Interviewer: The target is acyloxyacyl hydrolase from Burkholderiales: MALKTRRPHGTRTLTVGLSWDLPYRWQLGPGELSSFLEASYAYWQIQSADRAGLSHLSQLALVPVLRYRPADGASPWFFETGLGVTATSSVYKTRQKSFSTSFNFSTHLAVGRSFGEQRRHEIALRLEHFSNAGIKHPNPGENFVQIRYARRF

The starting minibinder is: DDSPIREFFQITLFSDEDPGGEAIVILIIPDENKKGNLVIIIAYVKVTKDKDGFLSVYLDINEYEVEADN

Predicted complex (target, then binder):
């Protein structure tokens, strides 16, 4: 009990998913843009008003993503931006804020690096924002800093 | 061969309610080229908020190969 009462925790999530490369590619300055589509499931743990209690949501998401790799696509580093749609099992509420919709847009920026043969493994840091873009109020939005591991099959 | 499909796993380290902080994420994966070996990836993440509420995020990633006994 005492460990959970020292300070409030933010929302924590665990996400699993798949991505599929899309055929759209472009040159942009000294690098290459590529595209892919993500589909995911996430489990959200949310700090309830009770210090010892947690609430939870399930989320489904579908997110088109653009990826940029410097050095004509040869760099192990990459940057991403995406804009997609999400749905949660109920309306998201924390101690500090209440959403009004179970449907929300997701937008994100990421930086990451590939490892291994054929750049099969990836790790990325993602800054992700959720909101309904003002379709309905309240619409306070939520921001996450996330870490991600991905691998090619 | 390069599959067009990736699987991914993702966790939230920080949300709006957090004041900032540091995290170390350790990934341990099998080495595809050397049976029995492991690859360890250590990611250090630091999030700070300045006096204007502006968010700064720092990332440092290191990769190590380790031989595992059979």

Designer: Every structure and every effect on binding here comes from computation, not experiment.

Interviewer: Binder I29, on the second strand, rests against target H121 and Y149. Does the I29V mutant retain less predicted affinity than the starting design, our baseline?

Designer: No, it is predicted to retain about the same, so the baseline stands. Valine reaches both residues, suggesting the extra carbon is dispensable.

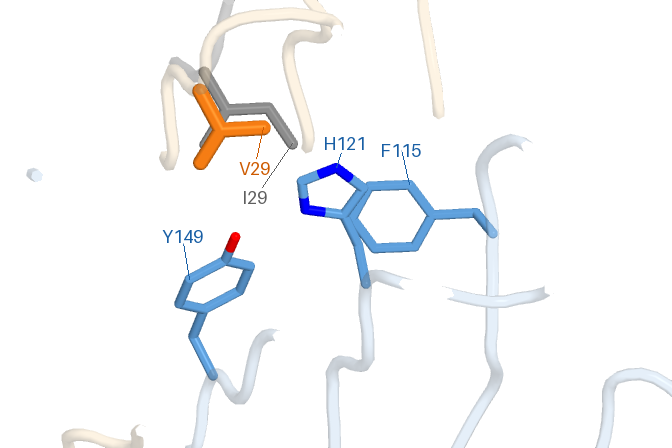
I29V near target H121 and Y149, with the old side chain gray, the new one orange and target residues blue. These views use one predicted model apiece and draw its polar contacts as dashes; a bond that most other predictions lack is treated as absent in the text.

Interviewer: Binder loop residue E17 hydrogen-bonds to target T94 and touches Q96, near the like-charged E142. Is weaker binding predicted for E17F?

Designer: Yes, weaker binding is predicted. The ring lies against target G10, T94 and Q96 but cannot make the hydrogen bond, which may matter more than the added contact.

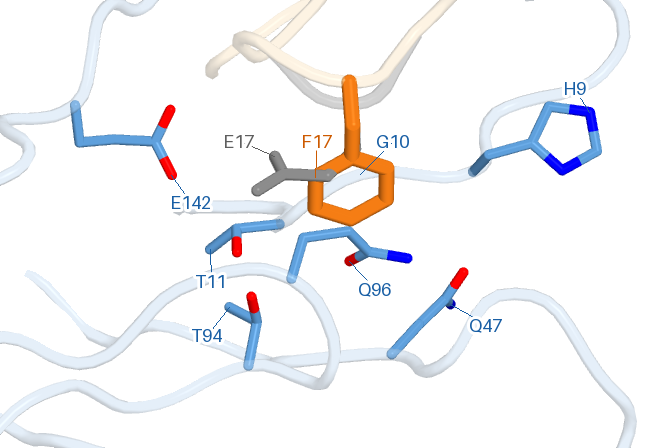
E17F with target G10, T94, Q96 and E142.

Interviewer: Next is T12V/L13V/E17D/K34E. On the binder's first strand, T12 hydrogen-bonds to target T13 and Q146, and L13 touches I147. E17 still bonds to target T94, while loop residue K34 has no lasting partner. Does this undermine the baseline?

Designer: No, the prediction improves, making this the new baseline. V12 trades hydrogen bonds for packing against target T13, F144 and Q146, and V13 keeps I147. D17 holds target T94 without crowding E142, and E34 stays free. Valine's preference for strands and reduced repulsion could both help, but no swap can be credited alone.

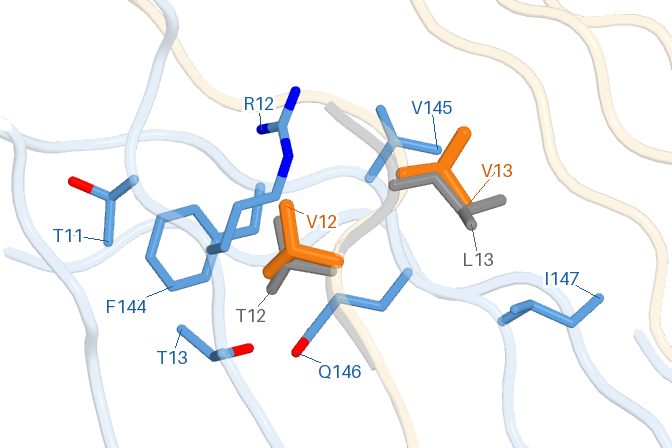
T12V and L13V with target T13, F144, Q146 and I147.

Interviewer: In the binder's opening loop, S3 makes a backbone hydrogen bond to target R152. Does S3P compromise predicted binding?

Designer: No, it matches the baseline in the model and isn't kept. Proline loses the bond but leans on target R152, so that bond seems optional.

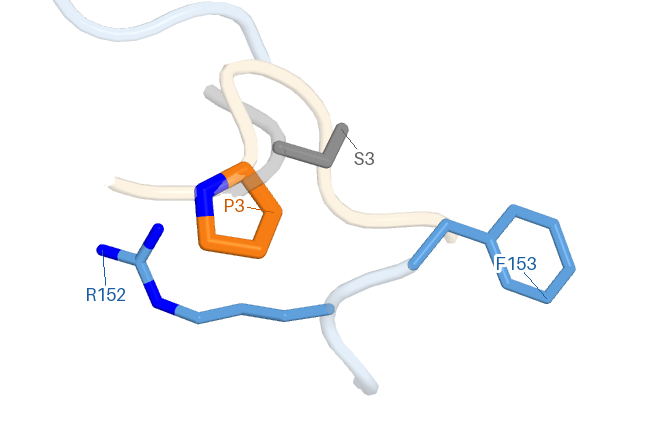
S3P beside target R152 and F153.

Interviewer: S15 ends the binder's first strand, bonding to the backbone of target T11 and touching F144. Is S15Y modelled as worse at binding?

Designer: Yes, it is predicted to be far worse. Tyrosine contacts target G10, T11, E142 and F144, but the T11 bond disappears and binder D16 loses its hold on E142. The ring is probably too large here.

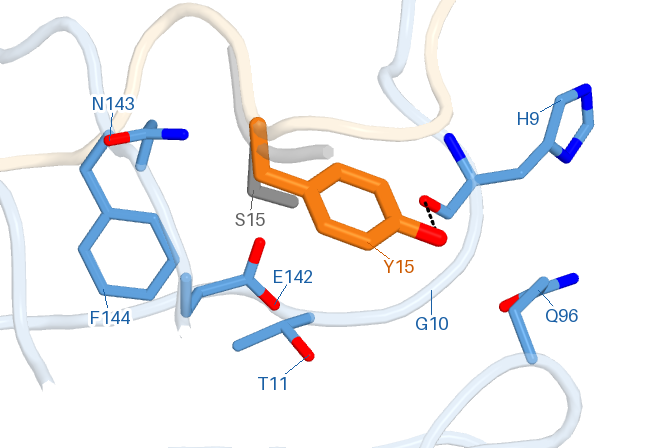
S15Y among target G10, T11, E142 and F144.

Interviewer: First-strand binder residue R6 forms salt bridges with target D21 and E122, but sits near the positive R67 and R152. Should I prioritize R6Q?

Designer: There's no particular reason to, as predicted binding is about unchanged. Glutamine keeps the backbone pairing with target S19 and hydrogen-bonds to E122. Lost attraction and relieved repulsion may cancel.

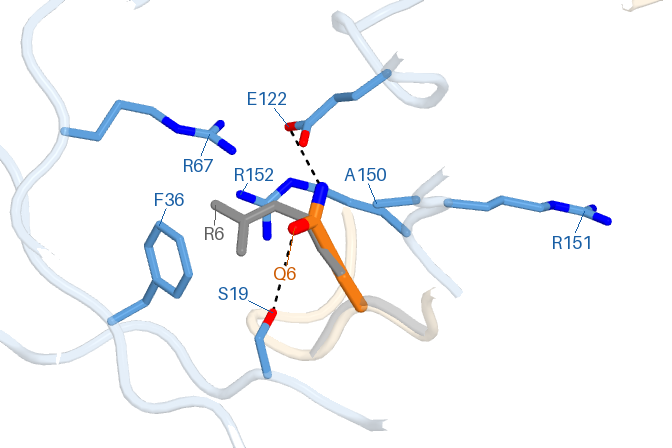
R6Q with target S19, R67, E122 and R152.

Interviewer: Its neighbour, binder E7, forms a salt bridge with target R151 and touches F153. Does E7I retain less computed affinity?

Designer: No, it is expected to hold more, and it becomes the baseline. Isoleucine keeps the backbone bond to target R151 and settles against L18 and F153. Those nonpolar neighbours apparently reward a hydrophobic side chain enough to outweigh the lost bridge.

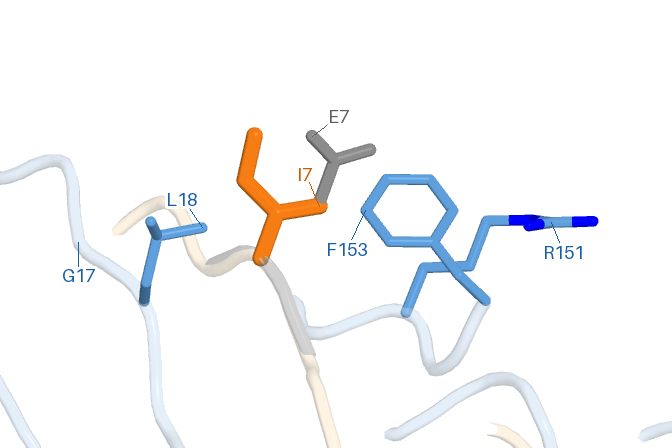
E7I with target L18, R151 and F153.

Interviewer: Binder loop residue P19 has no steady contact with the target. Is P19E expected to bind less well?

Designer: No, better binding is expected, so it joins the baseline. Glutamate forms a salt bridge with target R7. The gain could come from that pairing or from freeing the loop of a rigid proline.

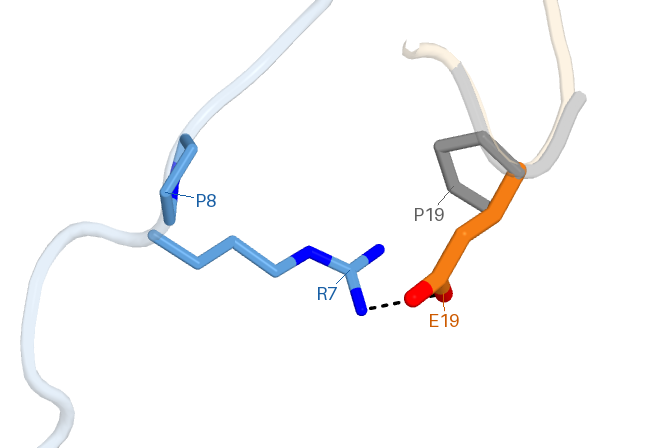
P19E near target R7 and P8.

Interviewer: N70, at the binder's C-terminus, also lacks a stable partner. Does N70D undermine the baseline?

Designer: Yes, it is computed to undermine it. Aspartate finds no partner either. Binder E63 slips off target F115, but the contacts offer no clear explanation.

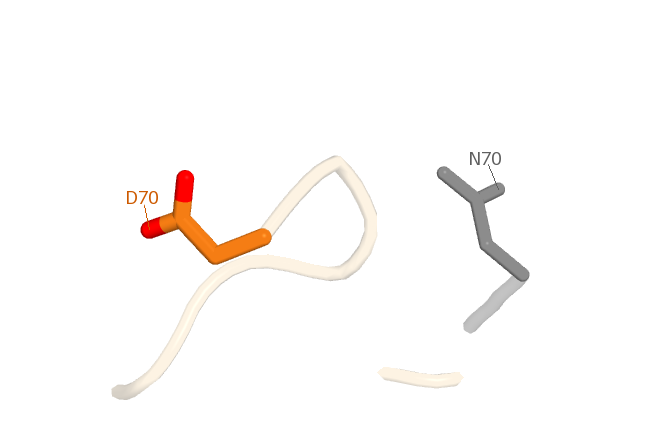
N70D, with the old binder overlaid on the new pose and no target residue close enough to draw.

Interviewer: Now S3G/Q10M/I11N/I29L. Binder S3 bonds to target R152. On the first strand, Q10 hydrogen-bonds to target Q146 and R148, and I11 lies against I147. Binder I29 now touches target F115 and H121. Does this compromise modelled binding?

Designer: Yes, in the prediction it does. G3 adds a backbone bond to target F153, but M10 swaps side-chain hydrogen bonds for packing, N11 gives up the nonpolar contact with I147, and L29 loses F115. Putting polar asparagine beside a hydrophobic residue is a plausible cost, though it isn't isolated.

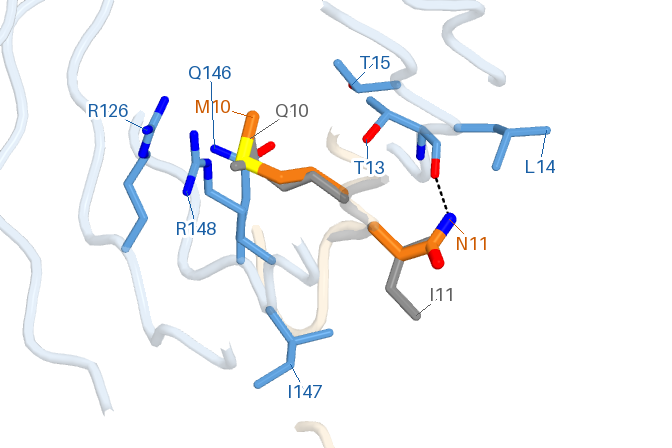
Q10M and I11N with target T13, Q146, I147 and R148.

Interviewer: V57, on the binder's fourth strand, sits against target L125. Is V57W predicted to be worse at binding?

Designer: Yes, it's modelled as worse. Despite its size, tryptophan only grazes target L125, which suggests a compact side chain fits better.

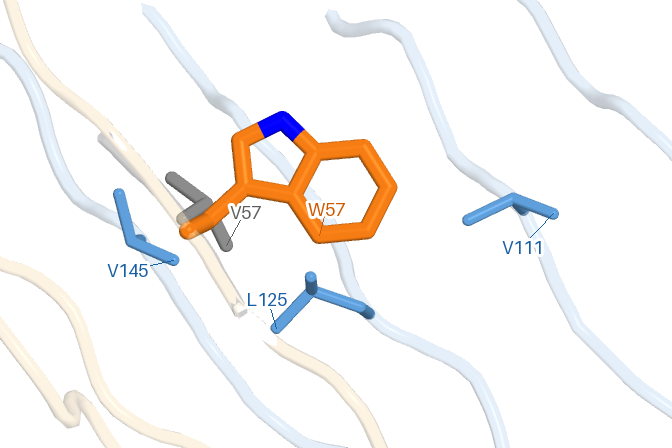
V57W near target V111, L125 and V145.

Interviewer: Consider I5F/V12L/E32T/L55V. First-strand binder residue I5 touches target W20 and F153, and V12 touches T13, F144 and Q146. The binder's loop residue E32 meets target G116 and E117, and its fourth-strand L55 just brushes V145. Should I prioritize this mutant?

Designer: Not particularly, since predicted binding is about level. F5 keeps the same partners, L12 shifts toward target T11 and R12, T32 bonds to R120 through its backbone, and V55 meets V145. Binder I11 and V13 lose their packing on target I147, so gains and losses may offset each other.

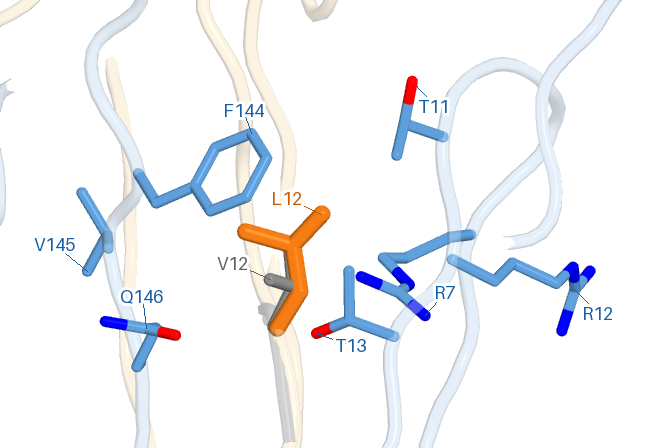
V12L with target T11, R12, T13 and F144.

Interviewer: Then P4E/D17T/I29L/L55F. Binder loop residue P4 pairs with target D21, and D17 bonds to T94. Binder I29 touches target F115 and H121, and L55 skims V145. Does this mutant retain less modelled affinity?

Designer: Yes, it is predicted to retain far less. E4 gains a salt bridge to target R152 but puts negative charge beside D21. T17 drops the T94 bond, L29 again loses F115, and F55 still hardly reaches V145. The lost bond echoes E17F, but the blame can't be apportioned.

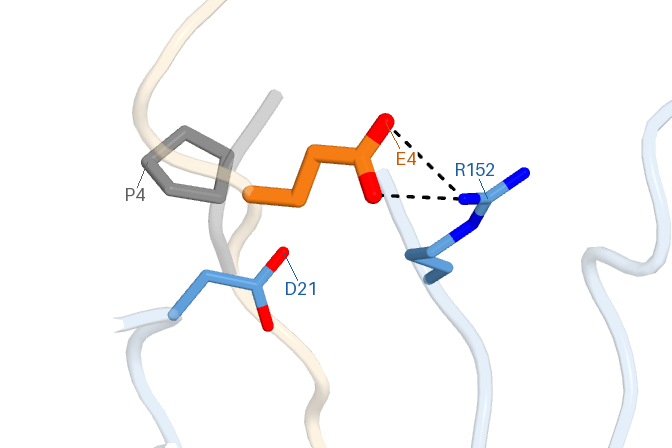
P4E beside target D21 and R152.

Interviewer: Binder E19 has its salt bridge to target R7. Is weaker binding expected from E19F?

Designer: No, comparable binding is expected, and glutamate stays. Phenylalanine makes no lasting contact, so the earlier gain may owe more to removing proline than to the bridge.

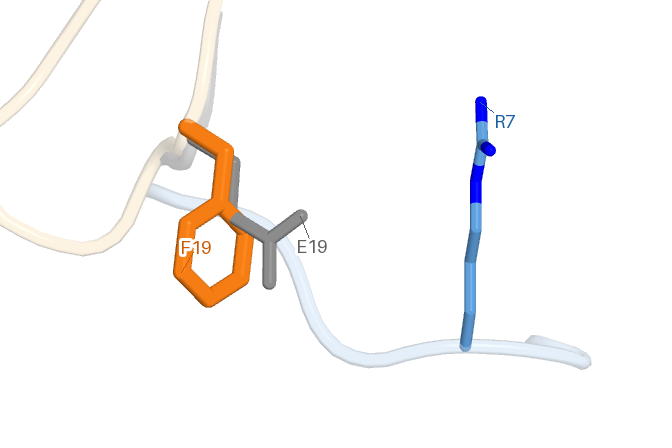
E19F near target R7.

Interviewer: Take F8E/F9Y/V13L/D17E. On the binder's first strand, F8 spreads over target G17, L18, E38, S40, R148 and A150, F9 touches V16, and V13 meets Q146 and I147. Binder D17 bonds to target T94. Does this undermine the baseline?

Designer: Yes, predicted binding falls sharply. E8 forms a salt bridge with target R148 but loses much of the ring's packing and sits near the negative E38. Y9 adds contact with target Y149, L13 loses Q146, and E17 gains a bridge to K97 while approaching E142 again. Losing F8 is my main suspect, though no mutant tests it alone.

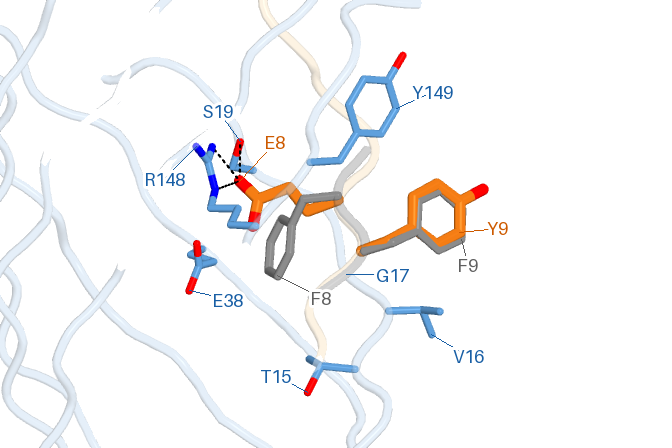
F8E and F9Y with target V16, E38, R148 and Y149.

Interviewer: Back at binder S3, with its backbone bond to target R152, does S3R compromise computed binding?

Designer: Yes, the model says it does. Arginine loses the bond and only brushes target W20, while binder I5 comes away from W20. Proline lost that bond harmlessly, so bulk or positive charge is the likelier problem.

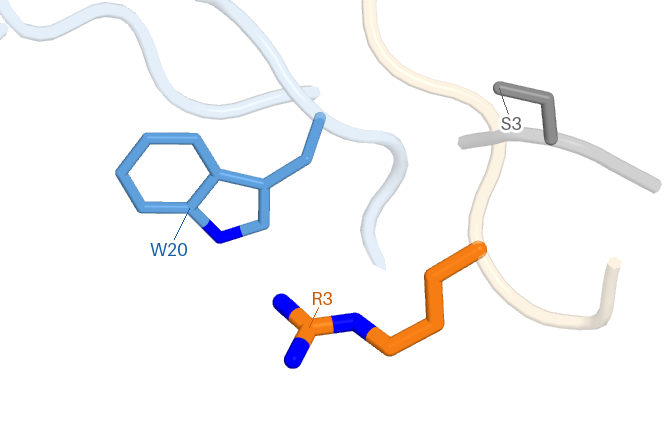
S3R near target W20, with the old binder overlaid on the new pose.

Interviewer: E63, on the binder's fourth strand, forms a salt bridge with target R113 and rests on F115. Is E63A predicted to be worse at binding?

Designer: Yes, it's expected to be far worse. Alanine reaches neither residue. Glutamate's length and charge probably help secure this edge of the interface.

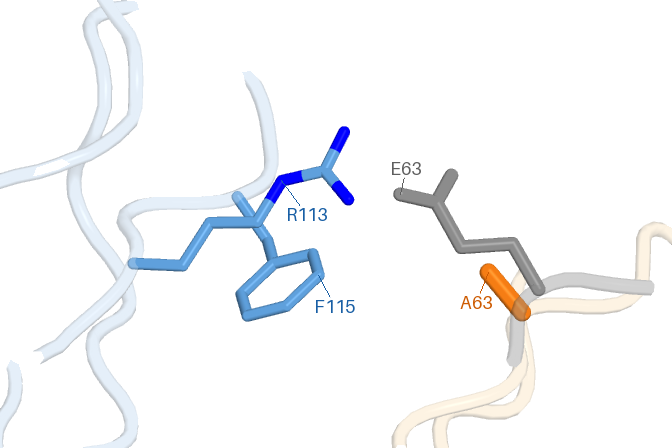
E63A with target R113 and F115.

Interviewer: Binder loop residue D16 forms a salt bridge with target K97 and hydrogen-bonds to E142 and N143. Should I prioritize D16P?

Designer: No, deprioritize it, as predicted binding falls. Proline merely touches target N143, and binder D17 loses T94 and Q96. With no carboxylate or backbone NH, proline presumably cannot support this network.

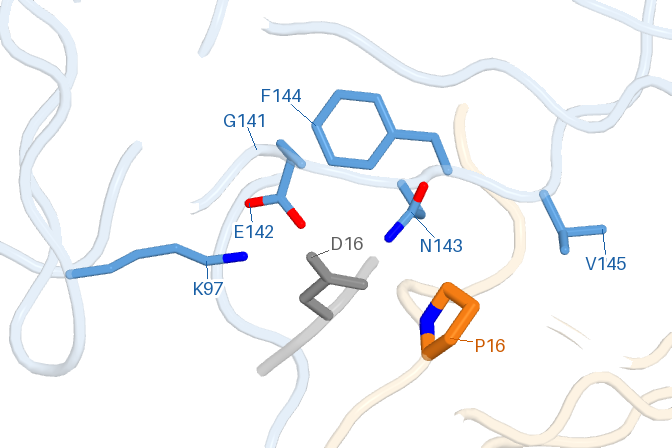
D16P with target K97, E142 and N143.

Interviewer: Which design comes out best overall?

Designer: The one carrying E7I/T12V/L13V/E17D/P19E/K34E, with a confidently modelled interface and far better predicted binding than the start: DDSPIRIFFQIVVFSDDDEGGEAIVILIIPDENEKGNLVIIIAYVKVTKDKDGFLSVYLDINEYEVEADN

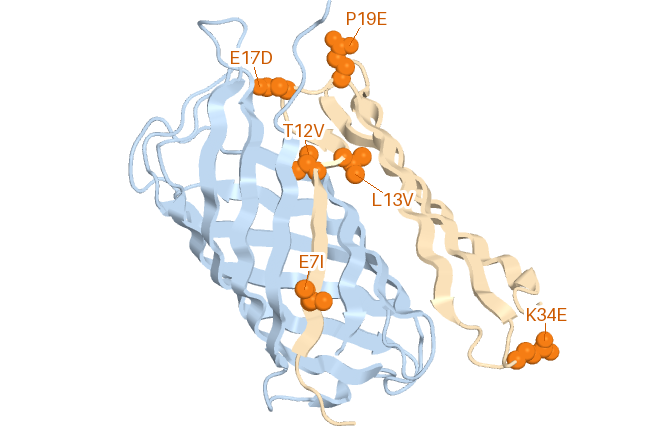
The final complex, with the target pale blue, the binder pale orange and side chains that differ from the start as orange spheres.

Interviewer: What does this target want from a binder?

Designer: The predictions favor a long first strand whose backbone pairs with target strands on both sides, along T15 to S19 and V145 to F153. They favor a hydrophobic residue at binder position 7 and, on evidence from combined swaps, F8, I11 and valines at 12 and 13. At the strand's end and in the next loop, they favor the small S15, D16 for target K97 and N143, and a hydrogen-bonding residue at 17 for T94. On the fourth strand, they favor compact V57 against target L125 and acidic E63 by R113.

Binder positions 6 and 29 tolerate the single swaps tried, and 19 accepts glutamate or phenylalanine. The predictions disfavor large rings at 15, 17 and 57, proline at 16 and 19, arginine at 3, alanine at 63 and, for unclear reasons, aspartate at 70.